Engineer: How does a binder cover a greasy patch of helix and strand while accommodating the charges around its rim? That is the problem on this phosphatidylethanolamine N-methyltransferase/phosphatidyl-N-methylethanolamine N-methyltransferase from Phyllobacteriaceae.

The target sequence: MLELGPGTGVITKAILATGIAPEKLICVEFSPEFVGHLRANYPGVNIIQGDAFNLDDTLSDKRDTVFDSIISGVPLLNFPVHQRVAYIEDLLARLPAGRPVVQLTYGPKSPVPPGLGNYTVEHFDFILRNIPPTQLWIYRRAHAS

The starting 94-residue minibinder: SNNSSFDSIFDVFEQFIKQLRKLFKKFGDNDHDGGDDSEIFLIIIALILEQFVEQLEKFGVSLDEVEELLKENGFSPEEIKLIMDILKRLEKQQ

The two are predicted to dock like this:
């Protein structure tokens, strides 16, 4: 499994709670401060400091890894839409066909709009009263290639 | 109702049950056998349960009490085991 932009590790904690072995999780984080925090709190997880928009360089000898699923907490709305599209398509290329990329946001807007690339988008939210809803955007390849 | 706050742990649990039922229905349909979506399903459940654990601690509810409430609400033994395994791991990480 690949996680992008874990920050303080809220999603990382949830992933490990599913019972996945820490050594099976790769996290890519840009911030040296978050990398230090993640390494201290999640021993055995593969924490790589690097750019999630340049995964061939960041993953290095792991660049050809085929992941089962990818989860992203990267704040994509800070970037131009063409870069967001390229980001999702790059991630989908690292999965078998039909496997999902899940992008998290806390806002109501689709971070990567449908119709701009070879992907479908499904929206899912969890709503608990008095807790801001977490938004999930599930991306899959639209057409088998 | 238009209740923007939880009045009791039963209100919290009712909303939690709703979200879990929605997830099991969406991802448990068509006998997916844990194929291409099983990891994402588990992670989504774990994200929901992470928020729920904060409420359980606030109200002083034990995991044994949660297990009994899940049984009373008609969750299968497999569903209960999955939920309780995740909850136990989340507590150990605290």
């Amino acid at each position: 499994m690949l996680e992008l932009g874990p920050g303080t590790g809220v999603i990382t904690k949830a992933i490990l709670a599913t019972g996945i072995a820490p050594e099976k999780l790769i996290c890519v984080e840009f911030s040296p401060e978050f990398v230090g925090h993640l390494r201290a709190n999640y021993p055995g997880v593969n924490i790589i400091q690097g750019d999630a928009f340049n995964l061939d360089d960041t993953l290095s000898d792991k660049r050809d890894t085929v992941f089962d699923s990818i989860i992203s907490g990267v704040p994509l709305l800070n970037f131009p839409v063409h870069q967001r599209v390229a980001y999702i398509e790059d991630l989908l290329a690292r999965l078998p066909a039909g496997r999902p990329v899940v992008q998290l946001t806390y806002g109501p807007k689709s971070p990567v709009p449908p119709g701009l690339g070879n992907y479908t988008v499904e929206h899912f939210d969890f709503i608990l009263r008095n807790i801001p809803p977490t938004q999930l955007w599930i991306y899959r390849r639209a057409h088998a290639s | 109702s238009n209740n923007s706050s939880f009045d009791s742990i039963f209100d919290v649990f009712e909303q939690f049950i709703k979200q879990l039922r929605k997830l099991f229905k969406k991802f448990g349909d068509n006998d997916h056998d844990g194929g291409d979506d099983s990891e994402i399903f588990l992670i989504i459940i774990a994200l929901i349960l992470e928020q729920f654990v904060e409420q359980l601690e606030k109200f002083g509810v034990s995991l044994d009490e949660v297990e009994e409430l899940l049984k009373e609400n008609g969750f299968s033994p497999e569903e209960i085991k999955l939920i309780m395994d995740i909850l136990k791991r989340l507590e150990k990480q605290q």

Analyst: All structures and binding effects here are computed predictions, not measurements. Each step substitutes binder residues in the baseline, the best design so far; the partners they touch are always target residues.

Engineer: In the binder's second helix, Glu50 touches target Lys13 and Gln51 touches Leu128. What about isoleucine in place of Glu50 and aspartate in place of Gln51?

Analyst: The pair is predicted to boost binding and joins the baseline. Ile50 meets Lys13 and Ala14, while Asp51 hydrogen-bonds to the Arg129 backbone. Either the nonpolar contact or the bond could be responsible.

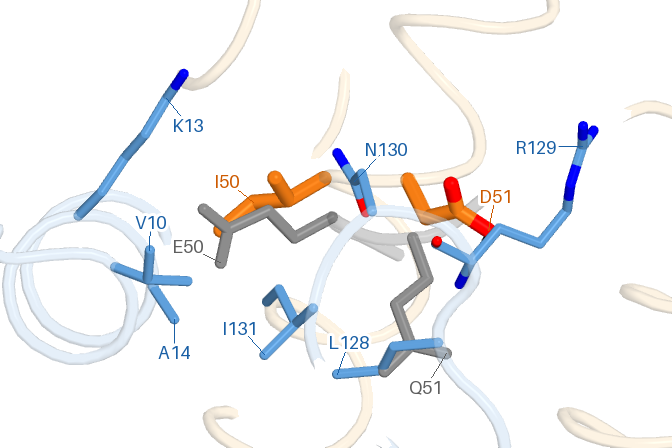
Isoleucine in place of Glu50 and aspartate in place of Gln51 near target Lys13 and Arg129, with old side chains gray, new ones orange and target residues blue. Only one of the repeated predictions is pictured each time, with dashes for its possible hydrogen bonds; the text counts only contacts that most of the models share.

Engineer: Leu23, in the first helix, rests on target Phe124, and Ile48, in the second, on Phe126. Suppose we put isoleucine in place of Leu23 and tyrosine in place of Ile48?

Analyst: Predicted binding is about the same, so the baseline stays. Both keep their partners and Tyr48 adds Leu128, but binder Ile44 loses Phe124, perhaps offsetting that.

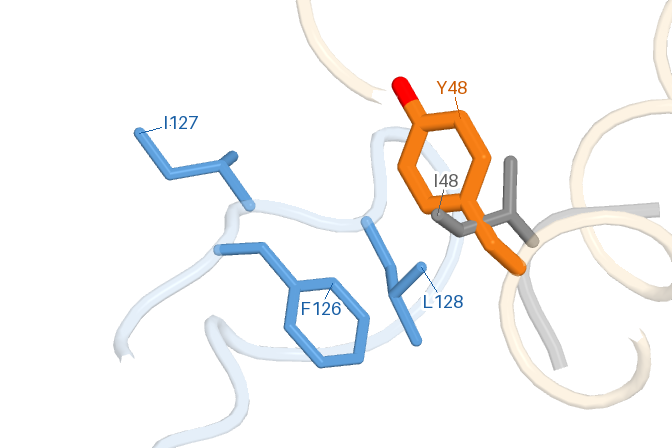
Tyrosine in place of Ile48, near target Phe126 and Leu128.

Engineer: And tryptophan in place of Glu39, with glutamate in place of Ile86? Glu39 touches target Met1 and hydrogen-bonds to Ser69, close to negatively charged Asp68. Ile86, in the fourth helix, grazes Ala17.

Analyst: This is expected to be a much weaker binder. Trp39 lies against Met1, Ser69, Pro100 and Val102. Glu86 still grazes Ala17, while binder Arg89 and Leu90 lose contacts. The new charge may unsettle that helix, though the lost Ser69 bond could also matter.

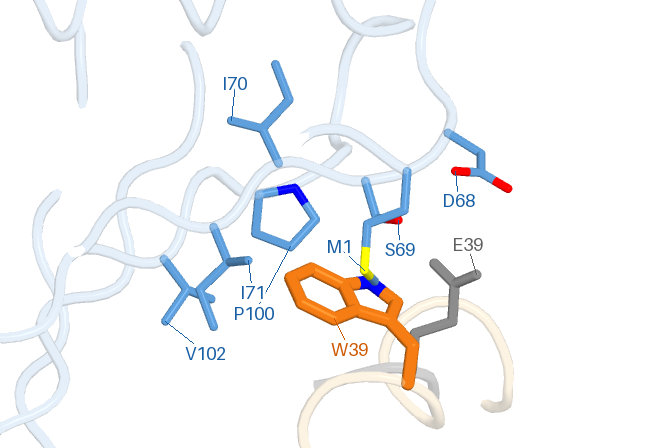
Tryptophan in place of Glu39, near target Met1, Ser69 and Pro100.

Engineer: Asp51 and Arg89 bond to the target backbone at Arg129 and Ala17, respectively. What of glutamate in place of Asp51 and phenylalanine in place of Arg89?

Analyst: Little change is predicted, and neither is kept. Both bonds go, but Glu51 touches Leu128 and Phe89 covers Leu16 and Ala17, so packing may compensate.

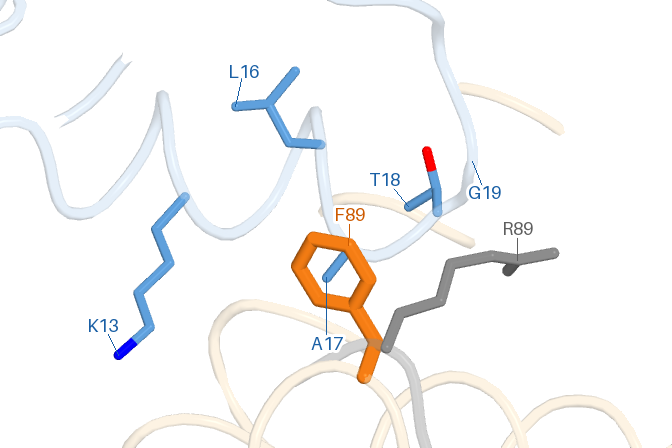
Phenylalanine in place of Arg89, near target Leu16 and Ala17.

Engineer: Take glutamate in place of Ile86 again, beside target Ala17, now with aspartate in place of Gln93, which bonds to the Lys13 backbone.

Analyst: That is predicted to destabilize the complex greatly. Asp93 has no lasting contact, and Glu86 only skims Ala17 and Thr18. Both designs with Glu86 lose the same contacts from binder Arg89 and Leu90, casting suspicion on that charge without isolating it.

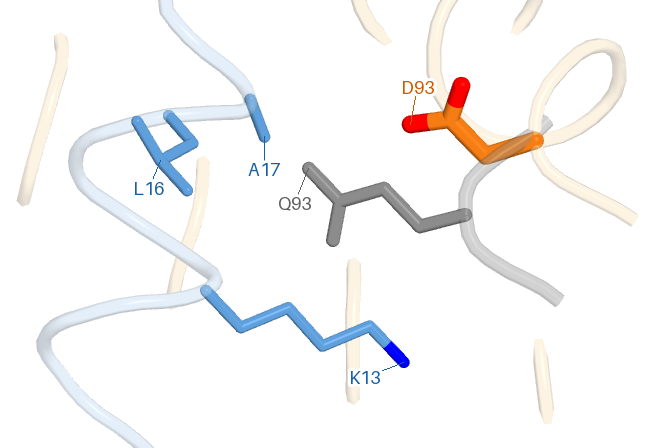
Aspartate in place of Gln93, near target Lys13.

Engineer: Leu42 touches target Thr18, and Ile44 sits against Phe124, Phe126 and Leu136. How about methionine in place of Leu42 and leucine in place of Ile44?

Analyst: Expected binding holds level, and the baseline stands. Both retain their partners, as seems reasonable for similar nonpolar side chains.

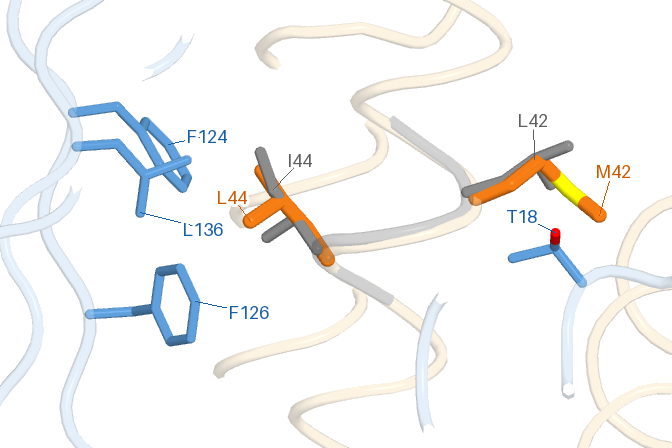
Methionine in place of Leu42 and leucine in place of Ile44, near target Thr18, Phe124 and Phe126.

Engineer: What about alanine in place of Leu42, on target Thr18, plus glutamine in place of Glu54, which has no regular partner?

Analyst: The complex is predicted to be about as stable, so neither carries forward. Ala42 still reaches Thr18 and Gln54 remains free, suggesting position 42 needs little bulk.

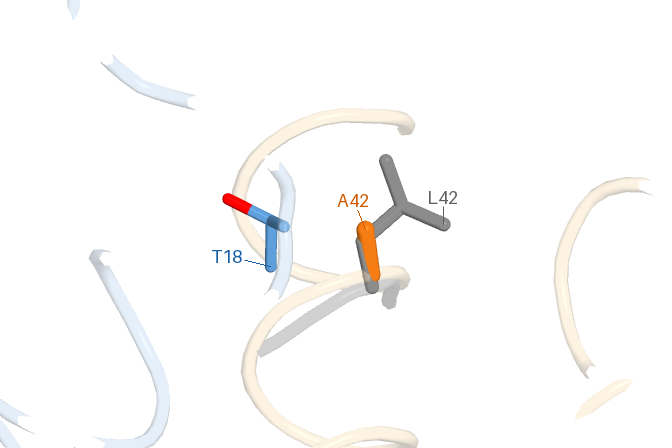
Alanine in place of Leu42, near target Thr18.

Engineer: Ala46 faces target Ala14, and Ile48 faces Phe126. What happens with valine in place of Ala46 and tryptophan in place of Ile48?

Analyst: They are predicted to diminish binding sharply. Val46 adds Ala17 and Thr18, but Trp48 leaves Phe126, and binder Lys22 loses its bonds to Asp125. Extra bulk at either position may disturb the fit.

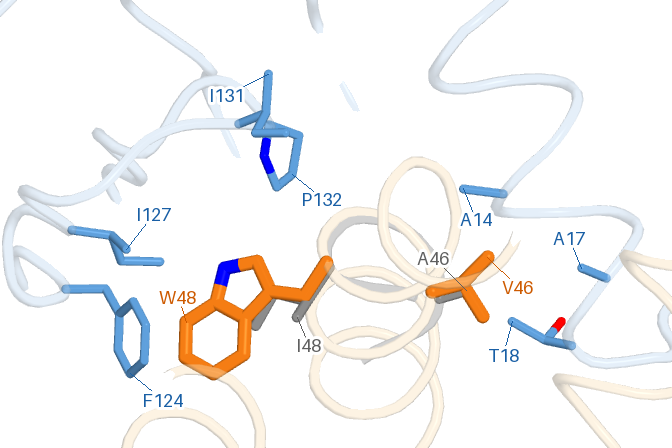
Valine in place of Ala46 and tryptophan in place of Ile48, near target Ala14 and Phe124.

Engineer: Ile43 nestles among target Met1, Ile15 and Ile71. Consider glutamate in place of Ile43, with lysine in place of the unengaged Glu54.

Analyst: A far weaker binder is expected. Glu43 loses Ile15, binder Glu39 loses Met1 and Ser69, and Lys54 finds no partner. Burying a carboxylate among nonpolar groups is the likelier cause, since it must shed water.

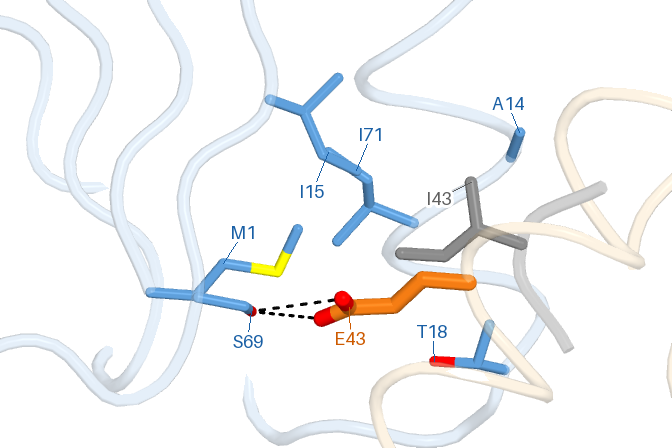
Glutamate in place of Ile43, near target Met1, Ile15 and Ile71.

Engineer: And valine in place of Leu23, on target Phe124, with methionine in place of Gln93, bonded to the Lys13 backbone?

Analyst: Together they are predicted to stabilize the complex, and both enter the baseline. Val23 keeps Phe124, which binder Phe27 now touches too. Met93 spreads over Lys13, Leu16 and Ala17. Broader nonpolar contact may outweigh the lost bond, but neither substitution earns sole credit.

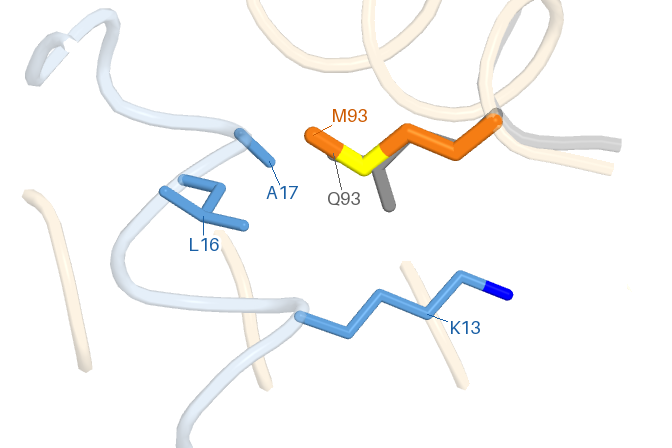
Methionine in place of Gln93, near target Lys13, Leu16 and Ala17.

Engineer: Gln19 touches target Phe126 and bonds to the Ile127 backbone; Glu39 engages Met1 and Ser69. What about leucine in place of each?

Analyst: Predicted binding hardly moves, and the baseline remains. Leu19 makes only glancing contacts, while Leu39 meets Met1 and Ile20. Relieving repulsion from target Asp68 might balance the lost hydrogen bonds.

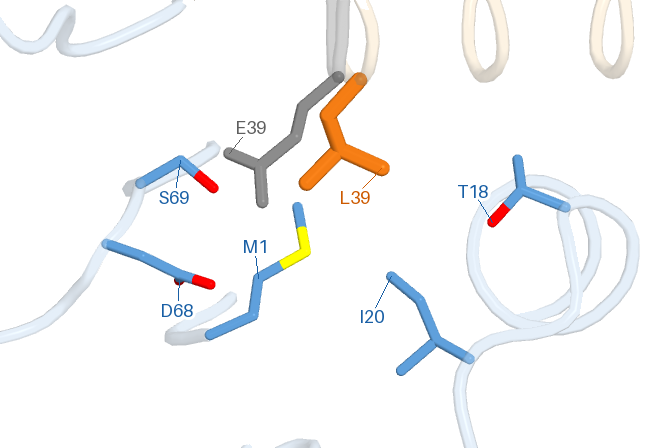
Leucine in place of Glu39, near target Met1, Ile20 and Asp68.

Engineer: Suppose we put aspartate in place of Asn3, a loop residue without partners, and leucine in place of Ile44, against target Phe124, Phe126 and Leu136?

Analyst: No real difference is predicted, so neither stays. Asp3 is unengaged and Leu44 keeps those partners, again suggesting either isomer fits.

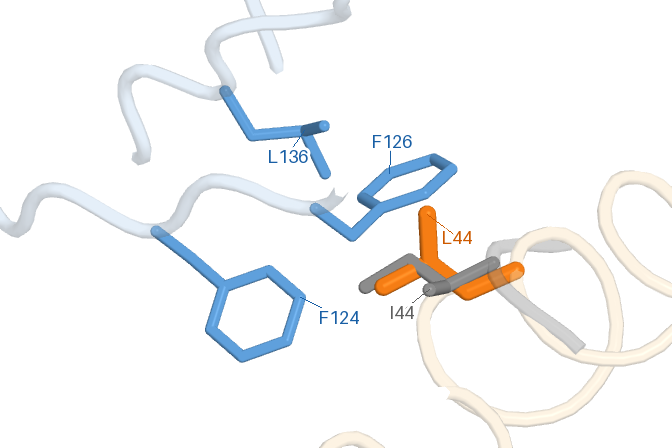
Leucine in place of Ile44, near target Phe124, Phe126 and Leu136.

Engineer: Loop residue Asp36 forms a salt bridge with target Arg99, and Arg89 holds Ala17 and Gly19. What does phenylalanine in place of each do?

Analyst: It is predicted to diminish binding. Phe36 touches Pro100, and Phe89 takes Leu16 and Ala17, which binder Met93 loses. Phe89 appears tolerated in the earlier design without Met93, so the two may compete, although the lost salt bridge could contribute.

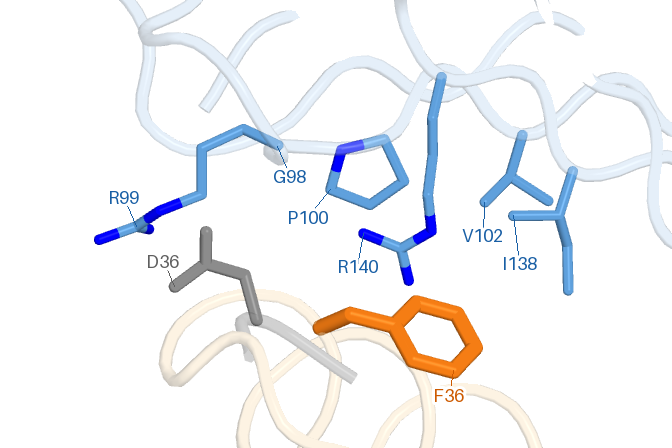
Phenylalanine in place of Asp36, near target Arg99 and Pro100.

Engineer: Asp37 pairs with target Arg140, and Gln55 brushes Asn130. How about isoleucine in place of Asp37 and threonine in place of Gln55?

Analyst: A comparable binder is expected, leaving the baseline alone. Ile37 scarcely reaches Arg140, while Thr55 hydrogen-bonds to Asn130. New bonds along that target loop may offset the missing salt bridge.

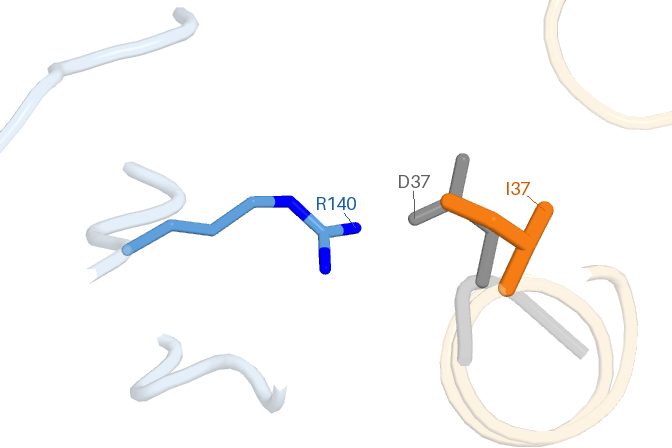
Isoleucine in place of Asp37, near target Arg140.

Engineer: And leucine in place of both Phe6, a loop residue on target Arg129, and Ala46, on Ala14?

Analyst: This is predicted to destabilize the complex severely. Leu6 disengages, and Leu46 adds Ala17 and Thr18 while binder Ile48, Ile50 and Ile86 lose contacts. Both enlargements of Ala46 accompany large predicted losses, suggesting crowding, though neither comes alone.

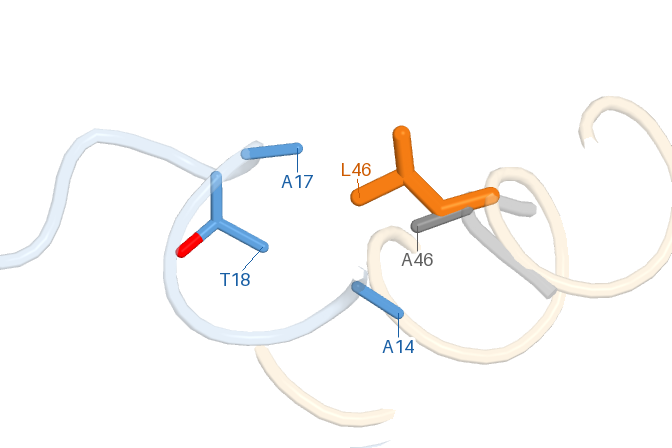
Leucine in place of Ala46, near target Ala14, Ala17 and Thr18.

Engineer: Ser5 and Gln55 lightly touch target Arg129 and Asn130, respectively. What of glutamine in place of Ser5 and threonine in place of Gln55?

Analyst: Predicted binding is essentially unchanged, and neither is adopted. Gln5 has no firm partner and Thr55 only brushes Asn130 here, so both positions seem peripheral.

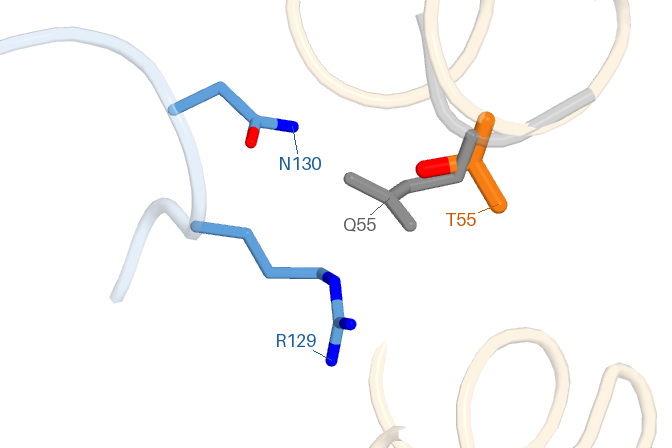
Threonine in place of Gln55, near target Arg129 and Asn130.

Engineer: Phe27 covers target Phe124 and Ile138, and Asp37 pairs with Arg140. Consider alanine in place of Phe27 and glutamate in place of Asp37.

Analyst: Similar stability is predicted, so the baseline holds. Ala27 loses contact, and Glu37 keeps the salt bridge but approaches negatively charged Glu122. New polar links from binder Asn30 to Glu122 and binder Asp36 to Arg140 may compensate.

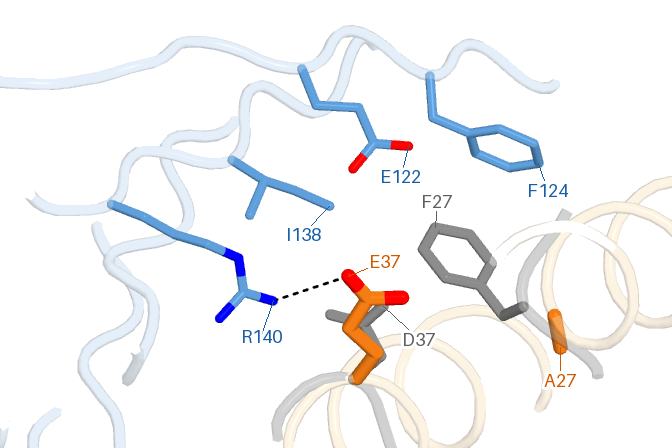
Alanine in place of Phe27 and glutamate in place of Asp37, near target Phe124 and Arg140.

Engineer: What about glutamine in place of Asp36, paired with target Arg99, and phenylalanine in place of Ile44, on Phe124, Phe126 and Leu136?

Analyst: Expected binding is much the same, and neither is retained. Gln36 trades the salt bridge for contact with Gly98, while Phe44 adds Val102 and Ile138. The effects may cancel, or both may be small.

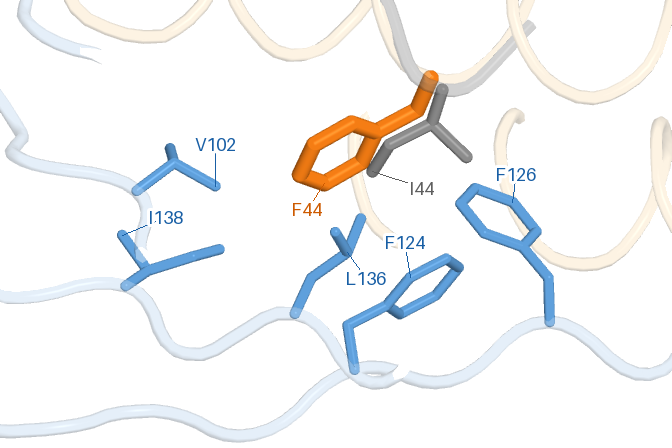
Phenylalanine in place of Ile44, near target Val102, Phe124 and Ile138.

Engineer: Which design comes out best overall?

Analyst: The one with valine in place of Leu23, isoleucine in place of Glu50, aspartate in place of Gln51 and methionine in place of Gln93. It is expected to be a stronger binder than the start, and its interface is modelled with confidence.

Its sequence: SNNSSFDSIFDVFEQFIKQLRKVFKKFGDNDHDGGDDSEIFLIIIALILIDFVEQLEKFGVSLDEVEELLKENGFSPEEIKLIMDILKRLEKMQ

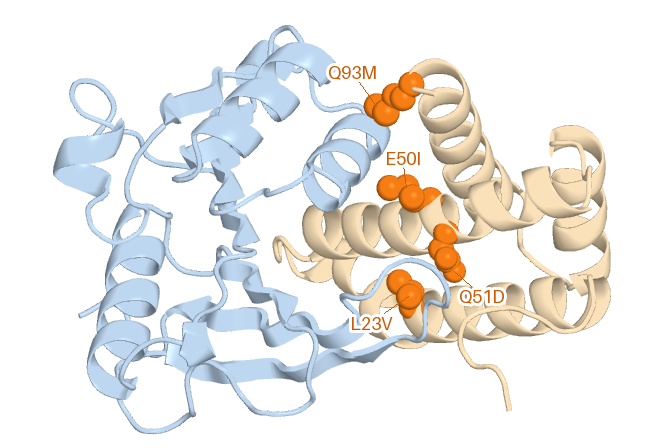
The final complex, with the target pale blue, the binder pale orange and side chains differing from the start as orange spheres.

Engineer: So what does this target want from a binder?

Analyst: The predictions favor a nonpolar face on the binder's second helix, with Ile40, Ile43, Ile44, Leu47 and Ile48 spanning the target's helix and strands. Position 44 appears to accept leucine or phenylalanine, whereas 46 seems to need something as small as alanine. The favored pairs supply nonpolar side chains at 50 and 93 beside target Lys13, valine at 23 on Phe124, and aspartate at 51 for the backbone around Arg129. Salt bridges line the rim, though those from Asp36 and Asp37 each look replaceable.

Allowing for the paired substitutions, the predictions argue against negative charge at binder positions 43 and 86, bulk at 46, and possibly phenylalanine at 89 alongside Met93. A larger side chain that touches more of the target can still cost its neighbours their contacts.